A leucine on a helix, with a glutamate one turn away on either side, marks the middle of this site on the competence/damage-inducible protein CinA from Porphyromonadaceae. A 79-residue minibinder lays three strands across that helix and its surroundings.

Target sequence: MDELKLEEQIGKILRHKGLSIATAESCTVGSICAQIGRVAGASDYLQGGIIAYQAELKDELLGVPLSLIEKHHVVSREVAEAMALGVSERLHTDIGIASTGIAGPTGGDSIRPVGTVWLAAVWHHPEGDRLRCKQLHLMGNRTENIAKAAEEALYLVIDLLQSTDPSTEQ

Starting binder: DDDDNEDDMPFRFIFLEHDGEKRLYVFDRERGRLAYMLELADDFTLEELARQLRRRLGGRFDERDYRLLRRRYDRFLRR

Modelled complex:
Amino acid sequence: MDELKLEEQIGKILRHKGLSIATAESCTVGSICAQIGRVAGASDYLQGGIIAYQAELKDELLGVPLSLIEKHHVVSREVAEAMALGVSERLHTDIGIASTGIAGPTGGDSIRPVGTVWLAAVWHHPEGDRLRCKQLHLMGNRTENIAKAAEEALYLVIDLLQSTDPSTEQ
Amino acid sequence: DDDDNEDDMPFRFIFLEHDGEKRLYVFDRERGRLAYMLELADDFTLEELARQLRRRLGGRFDERDYRLLRRRYDRFLRR
């Protein structure tokens, strides 16, 4: 039995459920979108992605208010969640997945050292929006951190897609 | 159908809880932006929340938005 790569698993689930996905990326610089897009036929579910590398572009391209960024820091749960919401709304998808963080080798501080990355994924489910987030503490070099963050983002999407609908459990 | 289609609504309301902290994200779909992130008290009520949103959003928050907010509020309390 062949083991499916993460991007193949995601494509299978999205196609089966009839769902679309978009990516909002900062520190991963398009690597999440690229990993999803390597699957032949990905255009059936991958709408696209927005790389909002500078803070101002998170506002302009994704609707993440600069005041939110100033209050919580660009590398935060709140900004990652807002990026996921923004991209899914702007690109009209069922799923949004976002990353913001510090891949290194510089850019960290004592509160948010190099390797700190926030991921967020939203599913605009008919019975109510579902949201997952995760903070990563990556220990590699820049290239390794970017690759690992993209991998973890795909895991987060799979976790979200397999989540139990709370209304169906009652 | 009595359900409002969320895809047609001007606002999206996302309730969530992290580490015991409750929040509401209000996304303004007409402007393509996050309008508010509201921190919610442990004992928040739909009535107080609706009053805050009417104050902040004015006439853009109507009866359809209230019904959507109530559905999301009810779902959040039952999870």

The leucine is target L85, and its flanking glutamates are E81 and E89. Nearby, the target offers R77 and E78, a loop containing D129, and accessible backbone at G63. All structures and outcomes here are computed from models of the interface, not measured.

Each mutant makes one or more replacements in the incumbent, the best binder so far, beginning with the starting design.

## Mutant 1: F27N/R79L

What happens with F27N, in the binder's second strand, and R79L, at its tail?

Result: The mutant is a far poorer predicted binder. Binder F27 rests against target L85, G86 and E89, whereas asparagine only grazes L85 and E89. The new leucine settles against target P166. Losing nonpolar cover over the helix is a plausible cause, though the replacements are not tested separately.

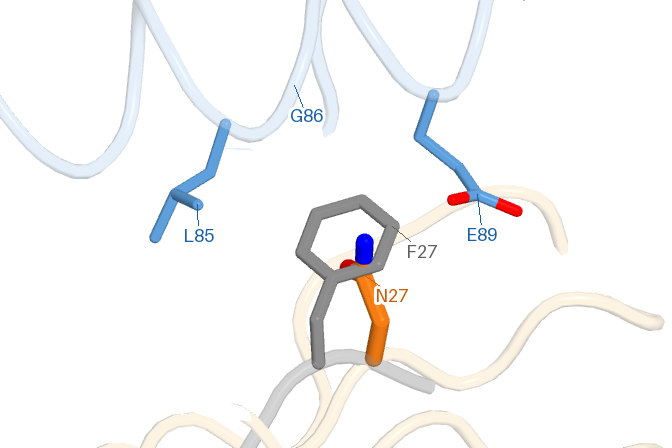
F27N beside target L85, G86 and E89, with the old side chain gray, the new one orange and the target's residues blue. Each close-up shows one of several predicted models, with close polar atoms joined by dashes; the text follows the consensus of the predictions, so the two can differ.

## Mutant 2: R29F/L34H

How does the binder fare with R29F/L34H, in a loop and the third strand?

Result: It falls far behind in the prediction. In the incumbent, binder R29 forms a salt bridge with target E89, while binder L34 pairs its backbone with target G63 and leans on P65. The mutant cannot be placed reliably on the target, so its new contacts are unknown and neither replacement can be singled out.

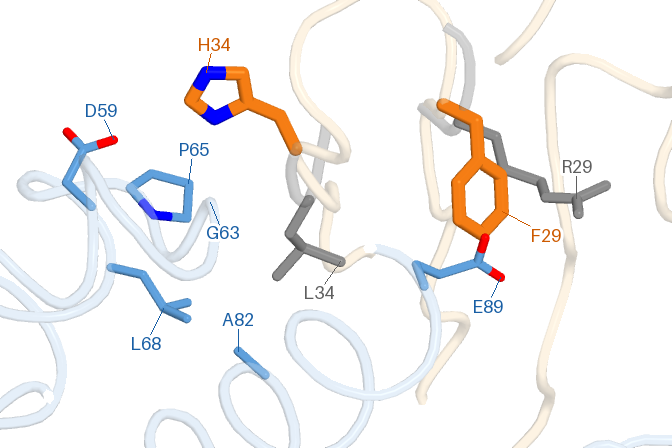
R29F/L34H laid onto the earlier design's pose, near target residues including G63, P65 and E89.

## Mutant 3: R12A/F27N

What if F27N is paired with R12A, in the first strand?

Result: Predicted binding is much poorer. Binder R12 forms salt bridges with target E89 and D129 and a hydrogen bond with H124; alanine keeps none of them. Binder N27 again hardly reaches the helix. Since F27N also appears in mutant 1, the separate cost of R12A is unclear.

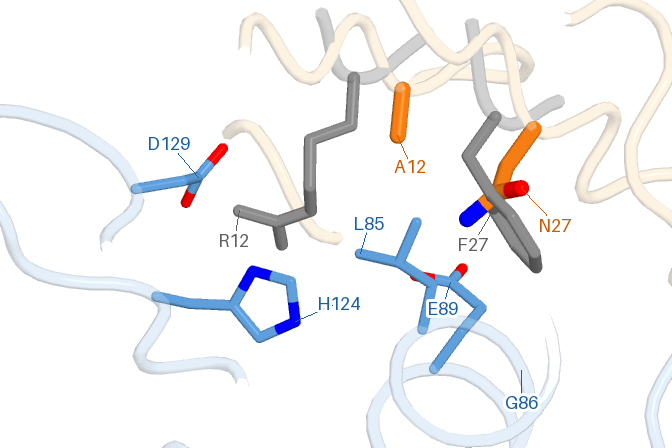
R12A/F27N with target L85, G86, E89, H124 and D129.

## Mutant 4: R23H/Y25Q

Where does the second-strand pair R23H/Y25Q leave the design?

Result: It comes out far behind in the prediction. Histidine gives up the salt bridge from binder R23 to target E78. Glutamine preserves the hydrogen bond to target E81 but lacks the tyrosine ring's packing against E81 and L85. Either replacement may contribute, and keeping that hydrogen bond is not enough.

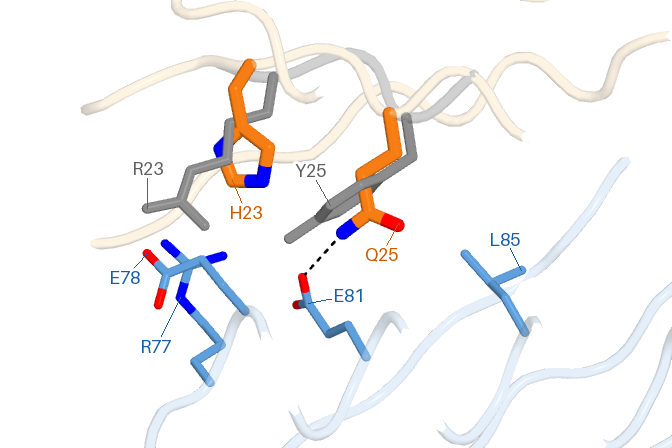
R23H/Y25Q with target R77, E78, E81 and L85.

## Mutant 5: F27M/R79Q

What does F27M/R79Q do in the second strand and tail?

Result: This is a better predicted binder, and it becomes the incumbent. Methionine keeps the phenylalanine's contact with target L85 and E89, though not G86. The tail, formerly just brushing target P166, now brushes E127 through D129. The contrast with asparagine suggests that binder position 27 suits a sizeable nonpolar side chain, but R79Q may share the credit.

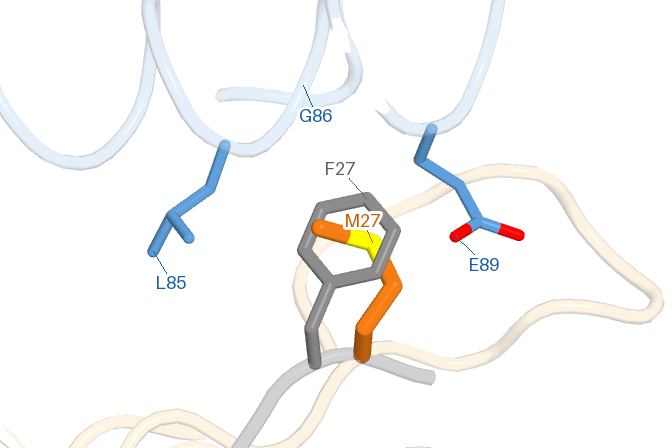
F27M with target L85, G86 and E89.

## Mutant 6: R33H

How does R33H, alone in the third strand, compare?

Result: The mutant is a poorer predicted binder. Both side chains lie against target G63, but only arginine forms a salt bridge with target D59. Histidine is shorter and usually uncharged, so the missing charge pair is the likely reason.

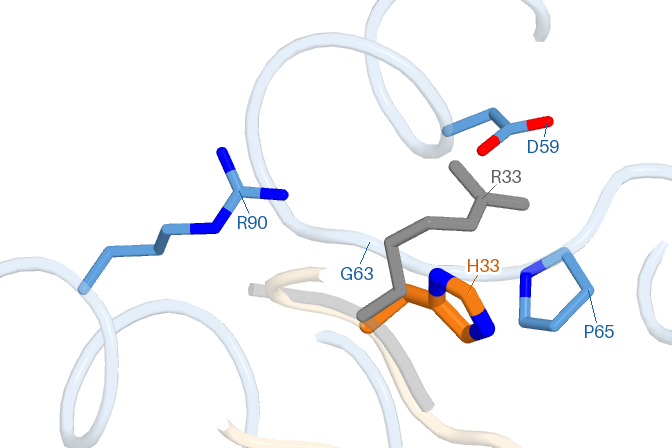
R33H with target D59, G63, P65 and R90.

## Mutant 7: I14S

What follows from I14S, in the first strand?

Result: It comes out ahead in the prediction, and I14S is carried forward. Isoleucine presses against both target L85 and the charged D129. Serine instead forms a hydrogen bond with D129. A hydroxyl probably suits that acidic neighbour better than a purely hydrocarbon side chain does.

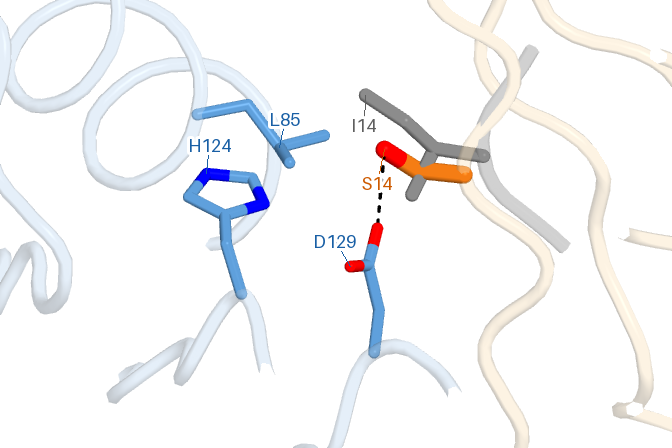
I14S with target L85, H124 and D129.

## Mutant 8: S14T/H18S

How does the first strand respond to S14T/H18S?

Result: Predicted binding is about the same, so the incumbent stays. Threonine retains the hydrogen bond to target D129 and adds packing against L85 and D129. At binder position 18, serine hydrogen-bonds to target R77 but loses the histidine's packing against R77 and C133. The two effects could each be small, or could cancel.

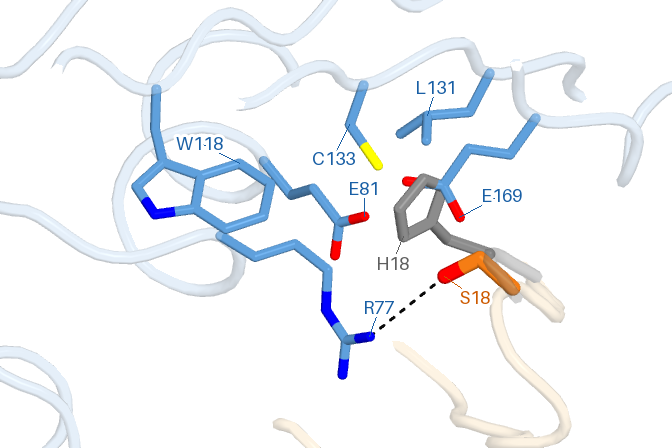
H18S with target residues including R77, E81 and C133.

## Mutant 9: H18S

What does H18S do by itself?

Result: The mutant is roughly level with the incumbent in the prediction. Binder H18 makes a backbone hydrogen bond to target R77 and lies against R77 and C133, whereas serine only skims this patch. Binder R23 also shifts from target E78 toward R77, losing its E78 salt bridge. These contacts appear dispensable here, which suggests that S14T is also close to neutral.

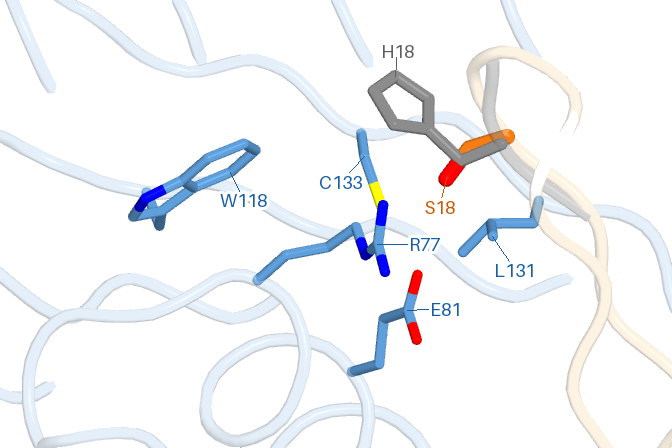
H18S with target R77, E81, W118, L131 and C133.

## Mutant 10: R31Q/R33P

What comes of R31Q in a loop together with R33P in the third strand?

Result: A far poorer predicted binder emerges. Binder position 31 loses only a faint contact with target R90. Proline rests against R90 but gives up the arginine's salt bridge to target D59. Backbone hydrogen bonds change too: binder G32 loses target R90, and target G63 pairs with binder A35 in place of L34. Proline lacks an amide hydrogen and restricts the backbone, so it may distort this strand, although it is not tested alone.

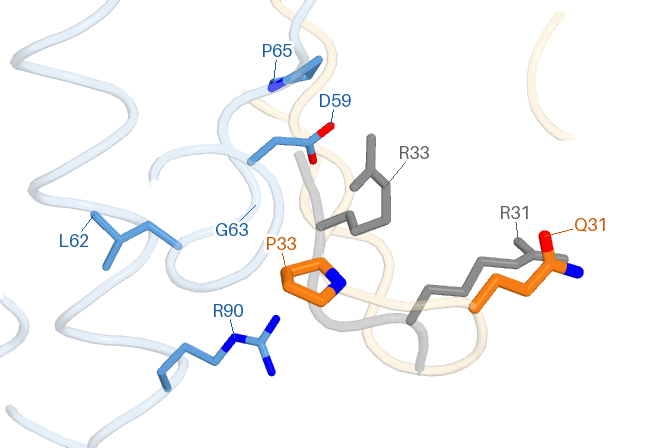
R31Q/R33P with target D59, L62, G63, P65 and R90.

## Mutant 11: H18S/R23Y

What if H18S is joined by R23Y, in the second strand?

Result: The pair lands far behind in the prediction. Since H18S alone changes little, R23Y is the likely cause. Tyrosine packs and hydrogen-bonds with target R77, replacing the arginine's salt bridges to target E78 and E81, and binder E21 loses its bridge to R77. Mutant 9 tolerates losing the E78 bridge, so the wider loss of charge pairing may be what matters.

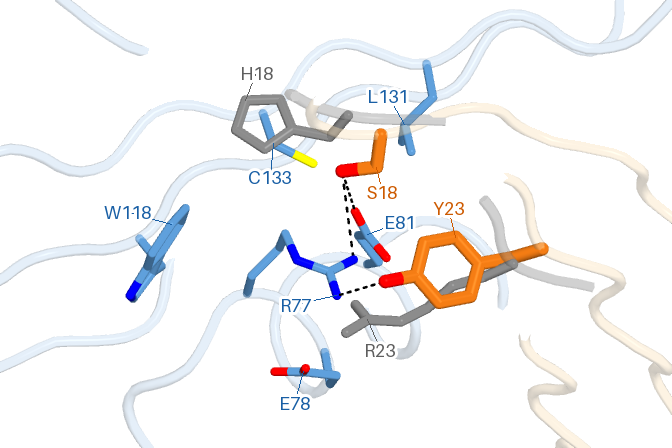
H18S/R23Y with target residues including R77, E78 and E81.

## Mutant 12: L16V/H18S

How does H18S fare alongside its strand neighbour L16V?

Result: The prediction hardly moves. Binder L16 touches target L85, D129 and L131, while the shorter valine keeps only L131. Serine again makes only glancing contact around target R77. This stretch seems to tolerate smaller side chains, but neither replacement is kept.

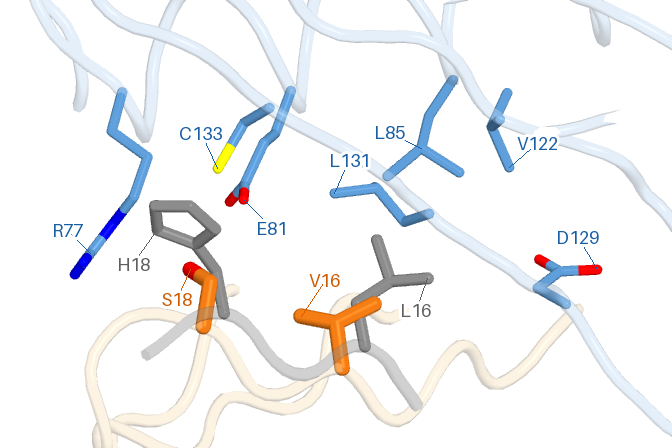
L16V/H18S with target residues including R77, L85, D129 and L131.

## Mutant 13: H18D/A50V

What is the effect of H18D, in the first strand, with A50V, in the first helix?

Result: The mutant and incumbent are about even in the prediction. Aspartate forms a salt bridge with target R77 but gives up the histidine's backbone hydrogen bond and its contact with target C133. Binder position 50 has no lasting target contact either way. A new charge pair does not guarantee a net gain.

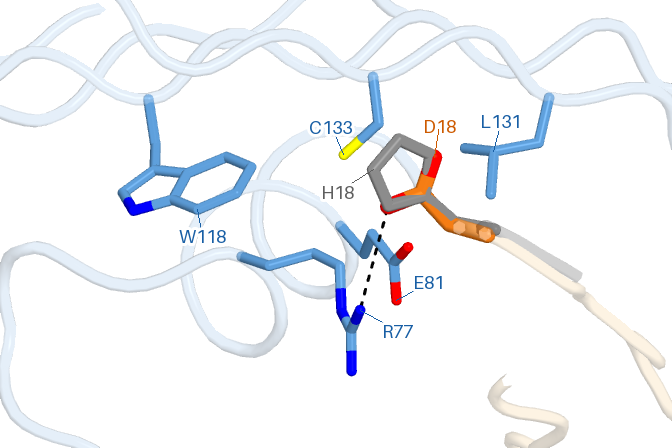
H18D with target R77, E81, W118, L131 and C133.

## Mutant 14: E17L/G32D

Where does E17L/G32D, in the first and third strands, rank?

Result: It comes out behind in the prediction. Binder position 17 only grazes target L131, before and after. Aspartate keeps the glycine's backbone hydrogen bond to target R90 and adds packing there. Binder H18 loses its backbone bond to target R77, but other mutants lose that harmlessly, so the contacts do not explain the decline.

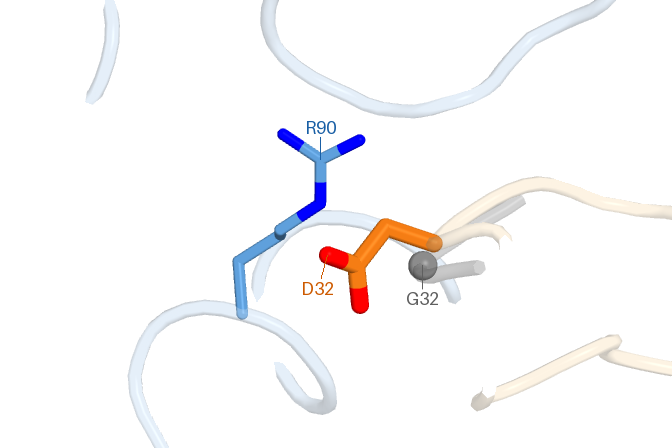
G32D with target R90.

## Mutant 15: E21Q/M37N

What happens when E21Q/M37N puts amides in the second and third strands?

Result: Predicted binding is essentially unchanged. Glutamine loses the glutamate's salt bridge to target R77. Methionine lies against target L68 and H72, whereas asparagine scarcely reaches L68. Binder R23 also loses its bridge to target E81. None of these contacts seems essential here, and the incumbent stays.

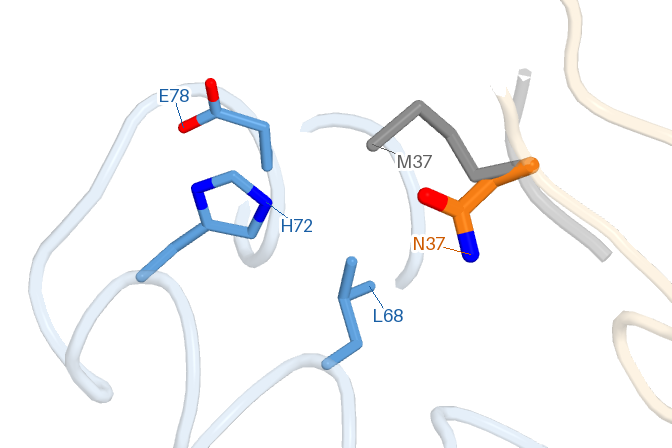
M37N with target L68, H72 and E78.

## Mutant 16: H18F/E63R

How do H18F in the first strand and E63R in the second helix compare with the incumbent?

Result: They bring no clear change in the prediction. Phenylalanine preserves the histidine's contacts with target R77 and C133 and also reaches W118. Binder position 63 makes no persistent target contact in either form. Extra aromatic packing at this patch earns no evident advantage.

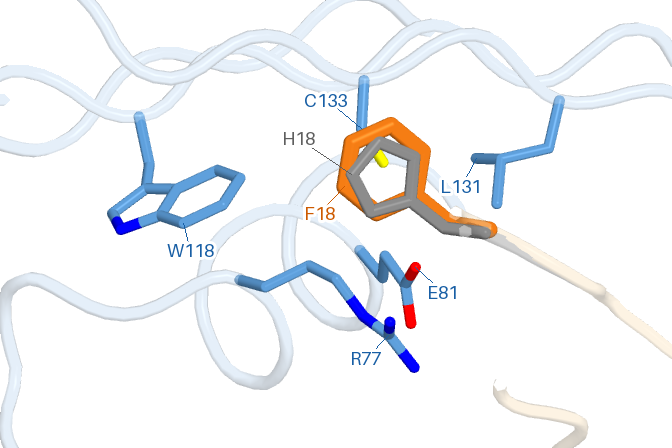
H18F with target R77, E81, W118, L131 and C133.

## Mutant 17: L53A/Y73M

What does L53A/Y73M, one replacement in each binder helix, do?

Result: The mutant is a better predicted binder and takes over as incumbent. Neither position holds a steady contact with the target before or after, so the contacts offer no explanation. An effect on how the helices support the binding face is conceivable, and the credit cannot be divided.

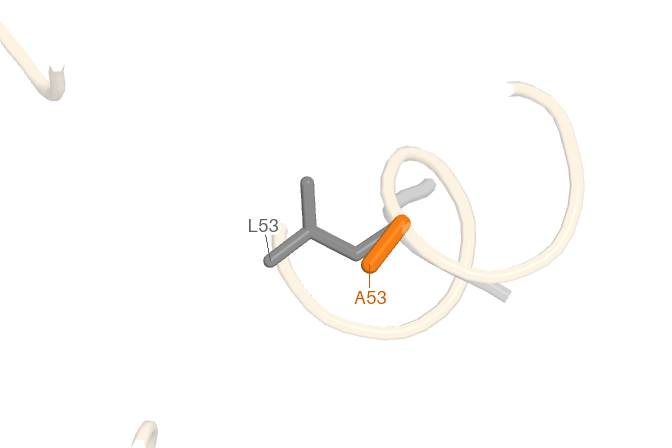
L53A, with no target residue close enough to be drawn.

## Mutant 18: R31W/Q79Y

What if R31W/Q79Y places aromatic rings in a loop and at the tail?

Result: The prediction is about the same, and neither replacement is kept. Tryptophan, like arginine, only brushes target R90. Tyrosine loses the contact that binder Q79 makes with target P166 in the incumbent, while binder R75 gains a hydrogen bond to the backbone of target P126. Neither ring finds a firm place on the target.

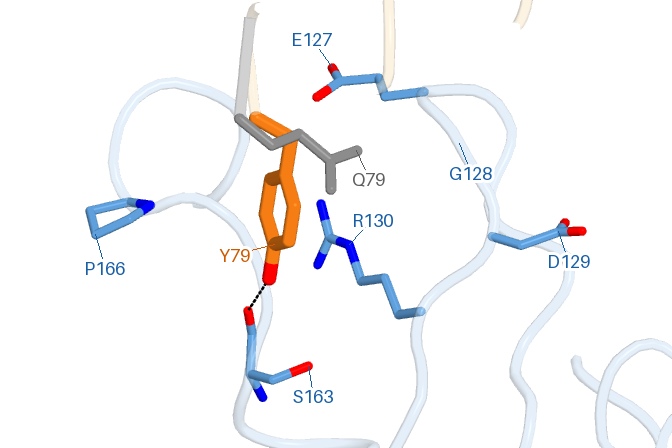
Q79Y with target residues including E127, D129 and P166.

## The overall best

Mutant 17 is the best design in the series. It carries I14S/F27M/L53A/Y73M/R79Q and is a far better predicted binder than the start, with a confidently modelled interface.

Final binder: DDDDNEDDMPFRFSFLEHDGEKRLYVMDRERGRLAYMLELADDFTLEELARQARRRLGGRFDERDYRLLRRRMDRFLRQ

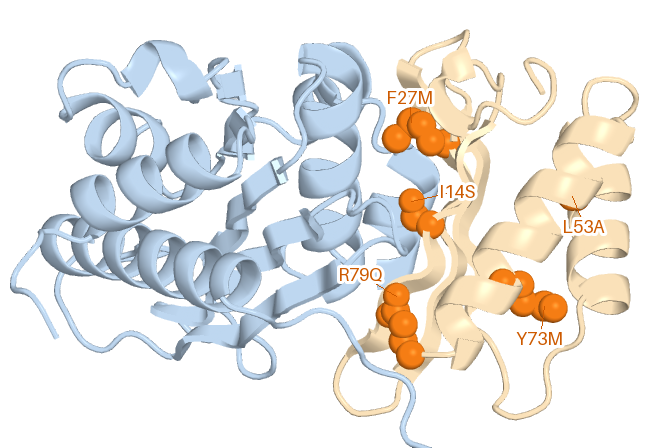
The whole final complex, with the target pale blue, the binder pale orange and the side chains that differ from the start as orange spheres.

## What this target wants

The predictions favor a sheet that covers target L85 with nonpolar surface and offers polar partners to the acidic residues around it. Binder M27 and Y25 provide the cover, with the tyrosine also hydrogen-bonding to target E81. Binder position 14 suits a small hydroxyl side chain, serine or apparently threonine, facing target D129.

Around this centre, the predictions favor binder arginines: R33 for target D59, R23 near target E78 and E81, and, on less separable evidence, R12 and R29 for target E89. The best design also keeps backbone hydrogen bonds from binder G32 and L34 to target R90 and G63, respectively.

Binder position 18 accepts small, acidic or aromatic side chains, and positions 16, 21 and 37 tolerate the replacements tried. The changes to avoid, mostly judged from paired replacements, are polar amides at binder positions 25 and 27, loss of arginine at 23 or 33, and proline at 33, where the third strand meets the target's backbone.